Designing a minibinder against HypA

A cysteine sits near the tip of the C-terminal strand of our target, the bacterial hydrogenase maturation factor HypA. That strand and a neighbouring helix form the binding site. All structures here are computed, and each effect on binding is a judgement drawn from a predicted interface, not a measurement.

The target sequence is: MHEMSLASALMEEIDRISRQNNILRIDEVELRIGVLKQVVPQVMEEAFRAVSLGTLAEGAILRQVEIGARALCEDCGMEFVPAPDDFLCPVCGKFSRNLLEGDEILLGSLTCVT

The starting binder, of 70 residues, is: QKRLTIYQVLWRPPNGNATALIIVHDDGDVSMSIEFPPGVSAEDRRKMEARAERFRRRLAARARRARRRR

Backbone model:
Amino acid sequence: MHEMSLASALMEEIDRISRQNNILRIDEVELRIGVLKQVVPQVMEEAFRAVSLGTLAEGAILRQVEIGARALCEDCGMEFVPAPDDFLCPVCGKFSRNLLEGDEILLGSLTCVT
Amino acid sequence: QKRLTIYQVLWRPPNGNATALIIVHDDGDVSMSIEFPPGVSAEDRRKMEARAERFRRRLAARARRARRRR
């Protein structure tokens, strides 16, 4: 499942940062998700709850922040908003997948107790 | 037990990624660490450090305001 794989990768990153900083408990996780990832928030929350059981992040609030998509037309230099099925520049009509934002999934912050 | 918030800042330069972790304690203390990819020029390193420092200062100011409201 797409969201389960993402949740597992997130938990690995949380574990790494937590060990480096002697964290005892995670209360909240901010996850920044590009719209082009097409993540279903409810499924992502359930996946995170599952992978976090028995860890320092069990019971943590998962706060999901959507990041809008932005692309750069390499021919005319215009920034535009692409969609999963539409990467054409609205000014010149040329295809561009030069993404500035919208395809990332990133750990934004951890609220913790040490 | 102490509370803290750890912020991750990621840069995606053409030559690799740099990551900063900025740690804000509930007492207002703020620390930062930055990891650079291999081969980053001294000039690019300084630019990334300056950007991270601006963000750290913003977070430090925010933390000071929040503490005064308590």

The binder's first strand pairs with the target's strand: binder K2, L4, I6 and Q8 make backbone hydrogen bonds with target T114, C112, L110 and G108, respectively. Mutations are always in the binder, and each mutant is made from, and compared with, the best design so far.

Q1P/Y7F/L21I is a much poorer predicted binder. P1 still rests on target V113 and F7 on target S109, but I21, on the binder's second strand, loses the leucine's contact with I17 of the target helix. Binder Q8 also loses its hydrogen bond to the backbone of target L107. These losses may explain the drop, though no single mutation can be blamed.

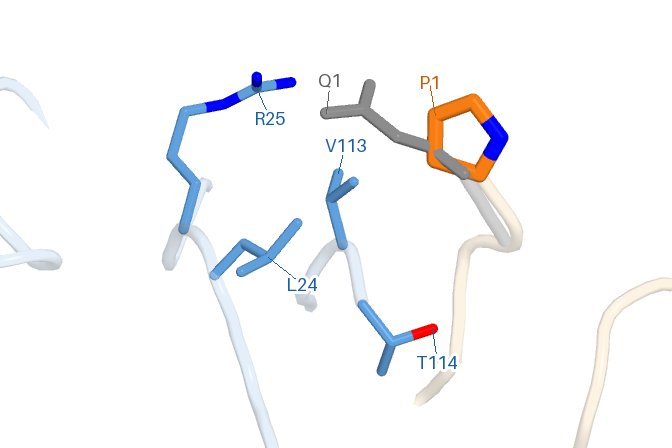
Q1P near target L24, R25, V113 and T114, with the old side chain gray, the new one orange and target residues blue. Each close-up shows one of several predicted models, with close polar atoms joined by dashes; only those that persist from model to model count as bonds in the text.

L4E/R12I/I23V is expected to reduce affinity sharply, and the model cannot place it reliably. Binder L4 lay against target I23, C112 and T114, a largely nonpolar patch that probably suits a carboxylate badly. Binder R12 and I23 only grazed the target, making L4E the likeliest cause.

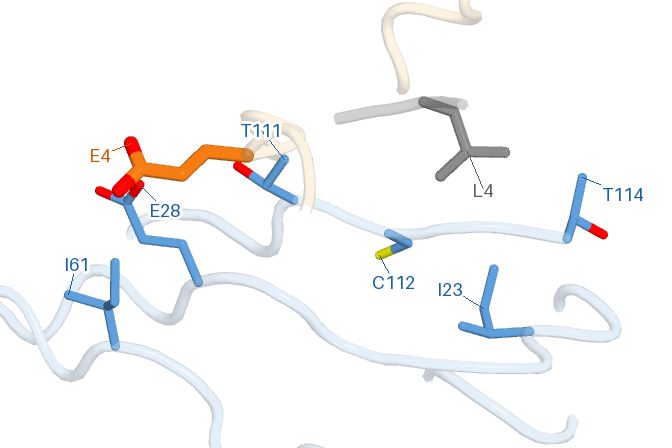
L4E laid onto the earlier design's pose, near target I23, C112 and T114.

With Y7L/L10M, predicted binding is greatly reduced, and again no dependable complex emerges. Binder Y7 covered target S109, and binder L10 touched target L106. Both replacements are hydrophobic, so hydrophobicity alone seems insufficient; the flat ring may matter.

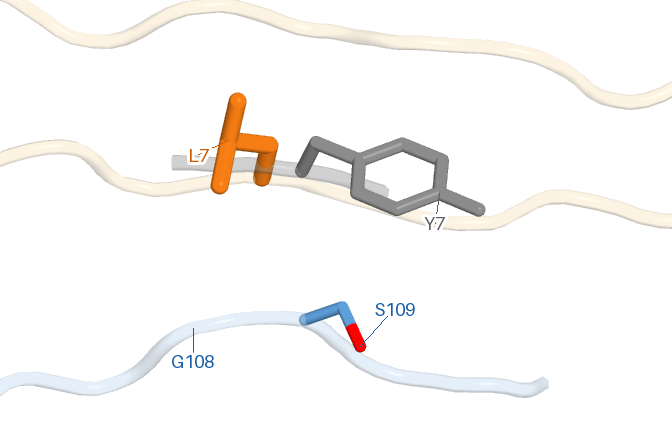
Y7L beside target G108 and S109.

T5S/I6V is a far poorer predicted binder, with no trustworthy placement. Each side chain loses just one carbon. Binder T5 hardly touched the target, whereas binder I6 reached target I17, N21, I23 and C112, between helix and strand. Valine may be too short for that space.

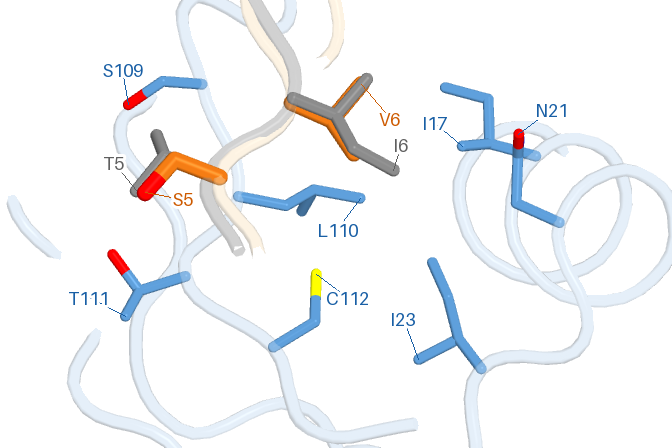
I6V and T5S near target I17, N21, I23, L110 and C112.

K2R/L4A is expected to enhance affinity. R2 keeps the backbone pairing with target T114, and its backbone adds another hydrogen bond to that residue. A4 stays paired with target C112 but gives up the leucine's packing, and binder I6 loses touch with target N21. Position 4 apparently needs no bulk, although the credit cannot be divided between the mutations. This becomes the best design so far.

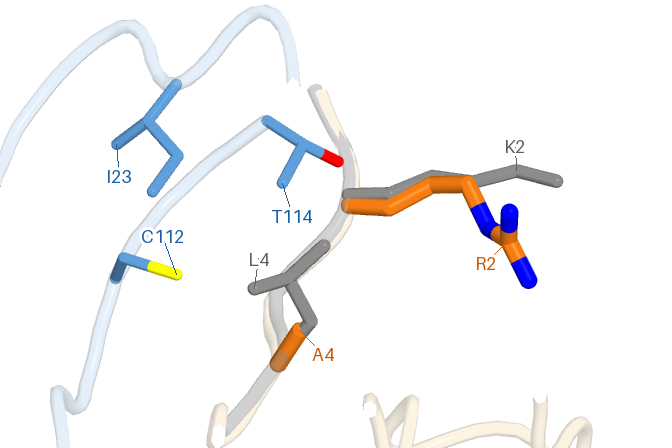
L4A and K2R with target I23, C112 and T114.

R3K/I6L reduces predicted binding. Binder R3 made a salt bridge with target D27, despite the nearby positive charge of target R25, and lysine does not reproduce it. L6 keeps target I17 and gains N21 but loses I23 and C112, while binder L21 comes off target I17. Leucine branches farther from the backbone than isoleucine and may fit this space less well.

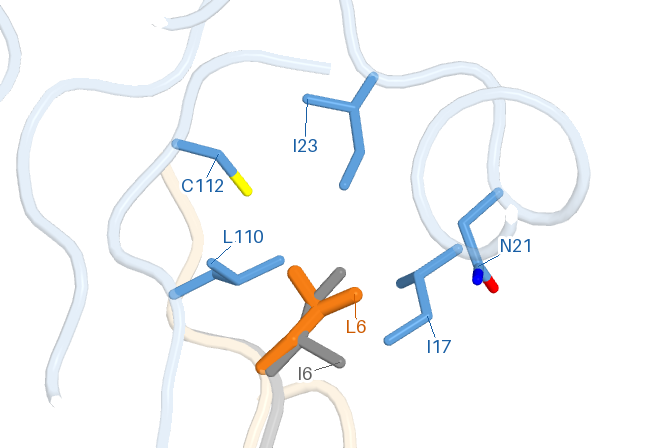
I6L among target I17, N21, I23, L110 and C112.

T5I/L10R/H25Y is a better predicted binder. In place of the leucine's by now faint contact, R10 packs against target L106 and forms a salt bridge with target E13, as arginine's long stem and charged tip allow. I5 and Y25, like their predecessors, only brush the target strand. The salt bridge is the visible gain, but not necessarily the cause. All three mutations are carried forward.

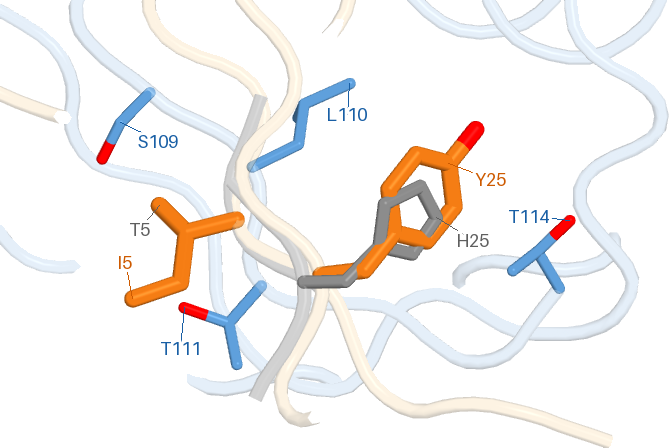
T5I and H25Y beside target S109, L110, T111 and T114.

R2Y/L21Y is expected to reduce affinity. Y2 retains the backbone bond to target T114, and Y21 keeps the contact with target I17 while adding a hydrogen bond to target R16. However, binder Q8 now merely packs against target L107 instead of bonding to its backbone. The larger ring at position 21 may disturb the fit nearby.

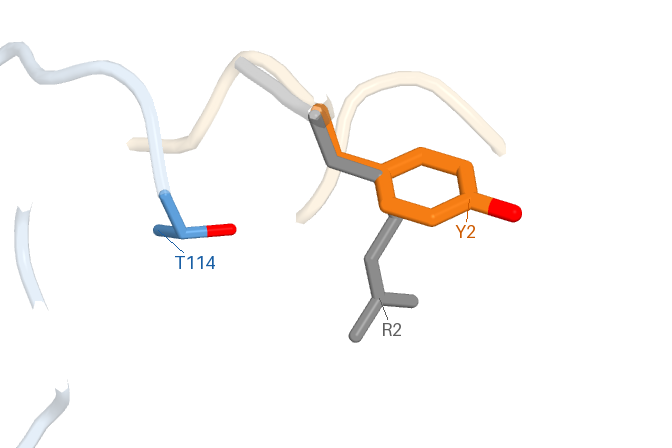
R2Y next to target T114.

Q1S/R3N leaves predicted binding essentially unchanged, and is not adopted. Serine largely gives up the glutamine's packing on target L24 and V113. Asparagine removes both the attraction to target D27 and the repulsion from target R25, which may roughly cancel.

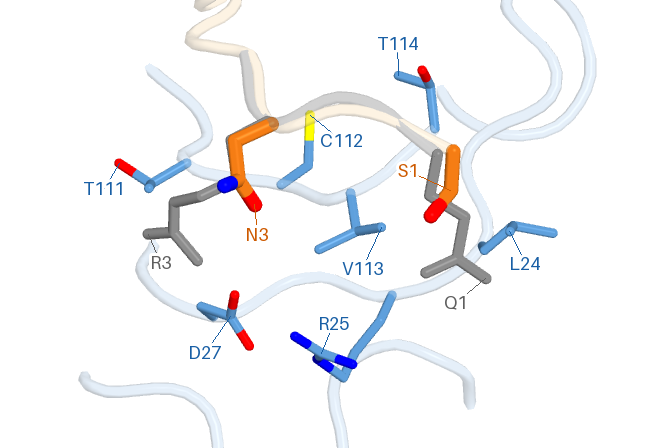
Q1S and R3N near target L24, R25, D27 and V113.

Y7Q/R10I is a much poorer predicted binder, and its position on the target is uncertain. It removes the ring that covered target S109 along with the arginine that reached target E13 and L106. This echoes Y7L/L10M, but again the two positions change together.

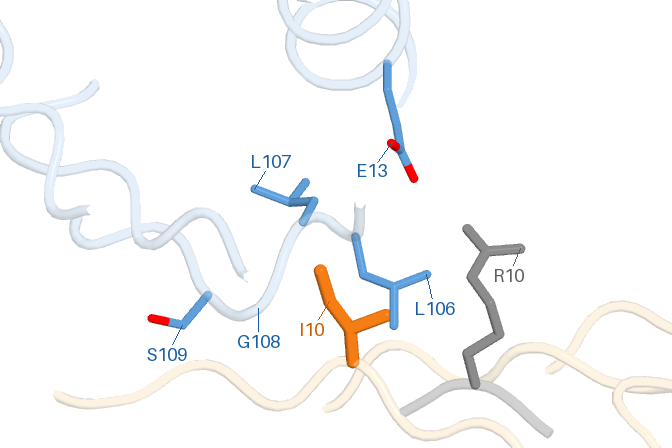
R10I laid onto the earlier design's pose, near target E13 and L106.

For A4I/R10D, predicted binding is reduced. I4 restores packing against target I23 and C112, and binder I6 regains target N21. D10 still touches target L106, but its negative charge cannot pair with target E13. Binder Q8 also loses its bond to the target L107 backbone, and binder I23 its contact with target N21. Refilling position 4 does not appear to offset these losses.

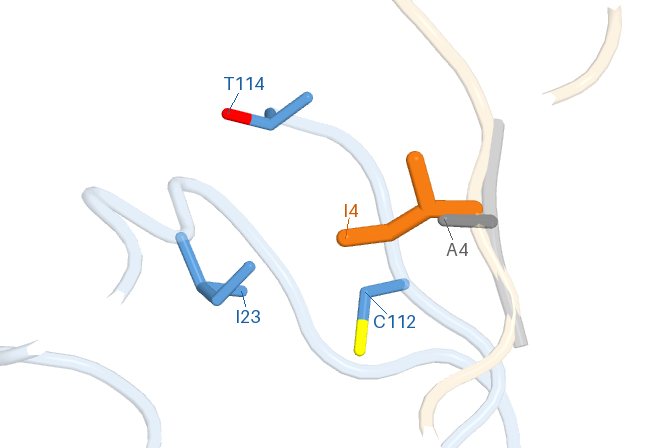
A4I against target I23, C112 and T114.

R3A/Y25N is expected to reduce affinity. A3 loses the salt bridge with target D27, and N25 loses the tyrosine's light touch on target T114. Target N21 now meets binder I6 rather than binder I23. Since Q1S/R3N tolerates losing the same salt bridge, suspicion falls on position 25, or on alanine's weak preference for strands.

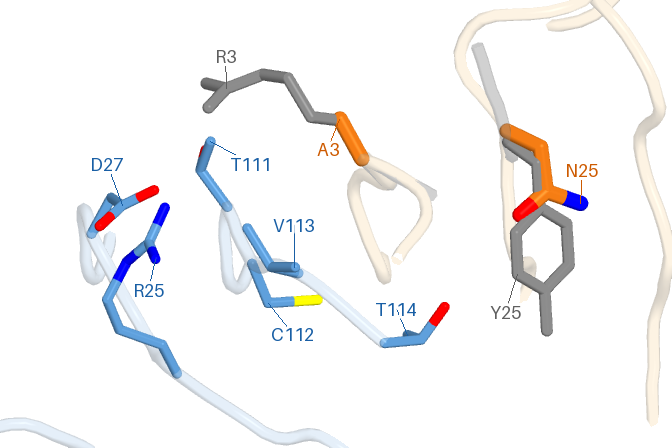
R3A and Y25N near target R25, D27, V113 and T114.

R10V/W11M improves predicted binding. V10 gives up the salt bridge with target E13 and scarcely reaches target L106, while neither tryptophan nor methionine at position 11 makes a lasting target contact. The contacts do not explain the gain, which might arise within the binder's own strand. This is now the best design so far.

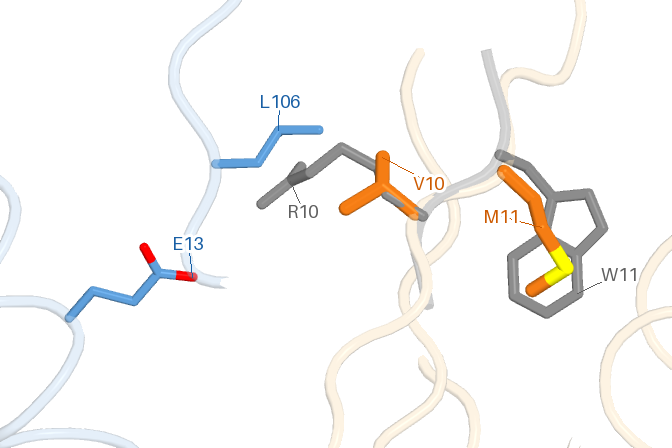
R10V and W11M with target E13 and L106.

I6V/Y7Q is a poorer predicted binder. V6 keeps its backbone bond to target L110 and packs against that residue, but no longer reaches target I17, I23 or C112. Q7 only skims target S109, where the ring used to lie. Both mutations appeared in earlier mutants, and here we can see the packing that each seems to cost.

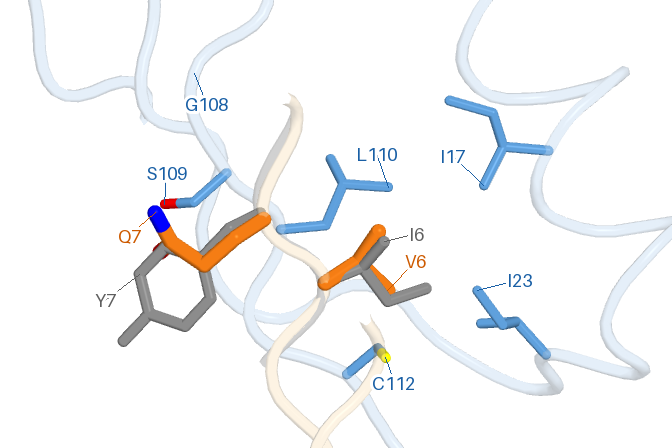
I6V and Y7Q near target I17, I23, S109, L110 and C112.

Q1N/Q8D is expected to reduce affinity. N1 keeps target V113 but loses L24. Binder Q8 made side-chain hydrogen bonds to target E13 and the backbone of target L107. Aspartate has no amide to donate them, and it places a negative charge near E13. Since Q1S/R3N tolerates a change at position 1, Q8D is the more likely cause.

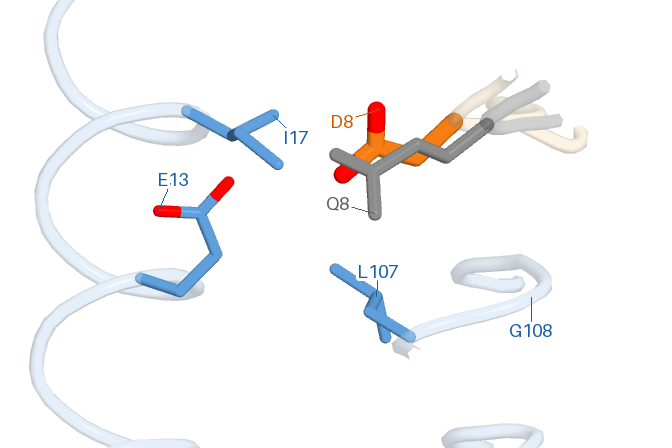
Q8D near target E13, I17, L107 and G108.

With R2H/Q8E/I23R, predicted binding is severely reduced, and the binder docks differently. H2 loses the pairing with target T114, and R23 loses the isoleucine's contact with target N21. E8 makes backbone bonds to target G108 and L110, but none of the glutamine's side-chain bonds. Glutamate has nearly the same shape, so the amide may be what counts, though two other mutations accompany it.

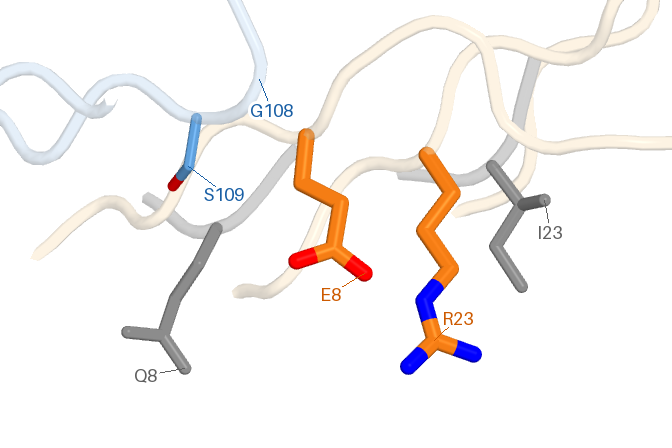
Q8E and I23R with target G108 and S109, the old binder laid onto the new pose.

Q8P/Y25A is a poorer predicted binder. Proline has neither a side-chain amide nor a backbone NH: P8 still touches target L107, but its hydrogen bonds, including the pairing with target G108, are gone. A25 loses the tyrosine's packing on target T114. Binder Q1 also comes off target L24, and binder I23 off target N21.

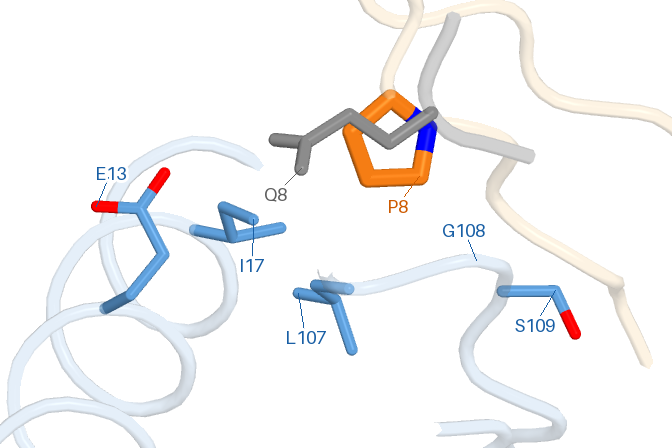
Q8P near target E13, L107 and G108.

V10R/V40I makes no clear difference to predicted binding, and is not adopted. R10 packs more closely on target L106 than valine did, without re-forming the salt bridge to target E13. Position 40, in a loop, has no steady target contact either way. This hints that W11M contributed to the earlier gain, although it is never tested alone.

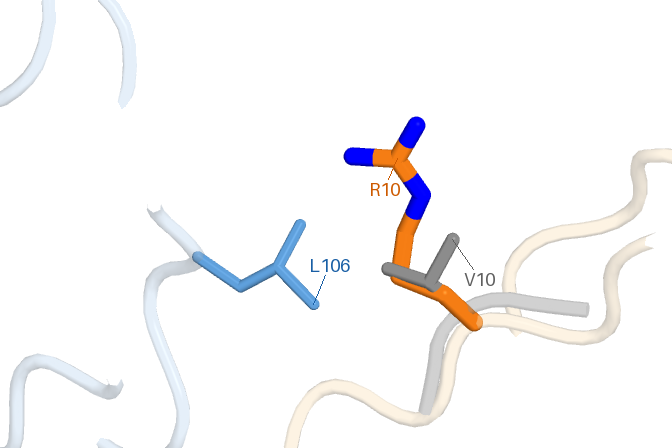
V10R beside target L106.

The best design overall is therefore the one reached with R10V/W11M. It carries K2R/L4A/T5I/L10V/W11M/H25Y relative to the start, and is a far better predicted binder with a confidently modelled interface.

Its sequence is: QRRAIIYQVVMRPPNGNATALIIVYDDGDVSMSIEFPPGVSAEDRRKMEARAERFRRRLAARARRARRRR

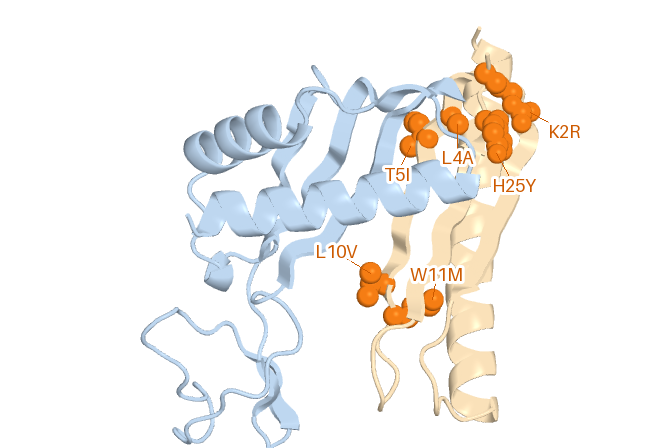
The whole final complex, with the target pale blue, the binder pale orange and the side chains that differ from the start as orange spheres.

The predictions favor a binder that extends the target's sheet, with positions 2, 4, 6 and 8 paired to the backbone of target T114, C112, L110 and G108. Since mutations always came in groups, the side-chain preferences are inferences. They point to isoleucine at 6 to reach target I17, I23 and C112, tyrosine at 7 over target S109, and glutamine at 8 to bond with target E13 and the L107 backbone. Alanine suffices at 4. Around this core, binder L21 and I23 meet I17 and N21 of the target helix, binder Y25 rests on target T114, and binder E35 forms a salt bridge with target R16.

Positions 1 and 3 look more tolerant, and position 10 can be valine or arginine, with no apparent need for a salt bridge. The predictions argue against acidic residues at 4, 8 or 10, proline in the paired strand, a shorter or differently branched side chain at 6, replacing L21, and losing the ring at 7 or 25.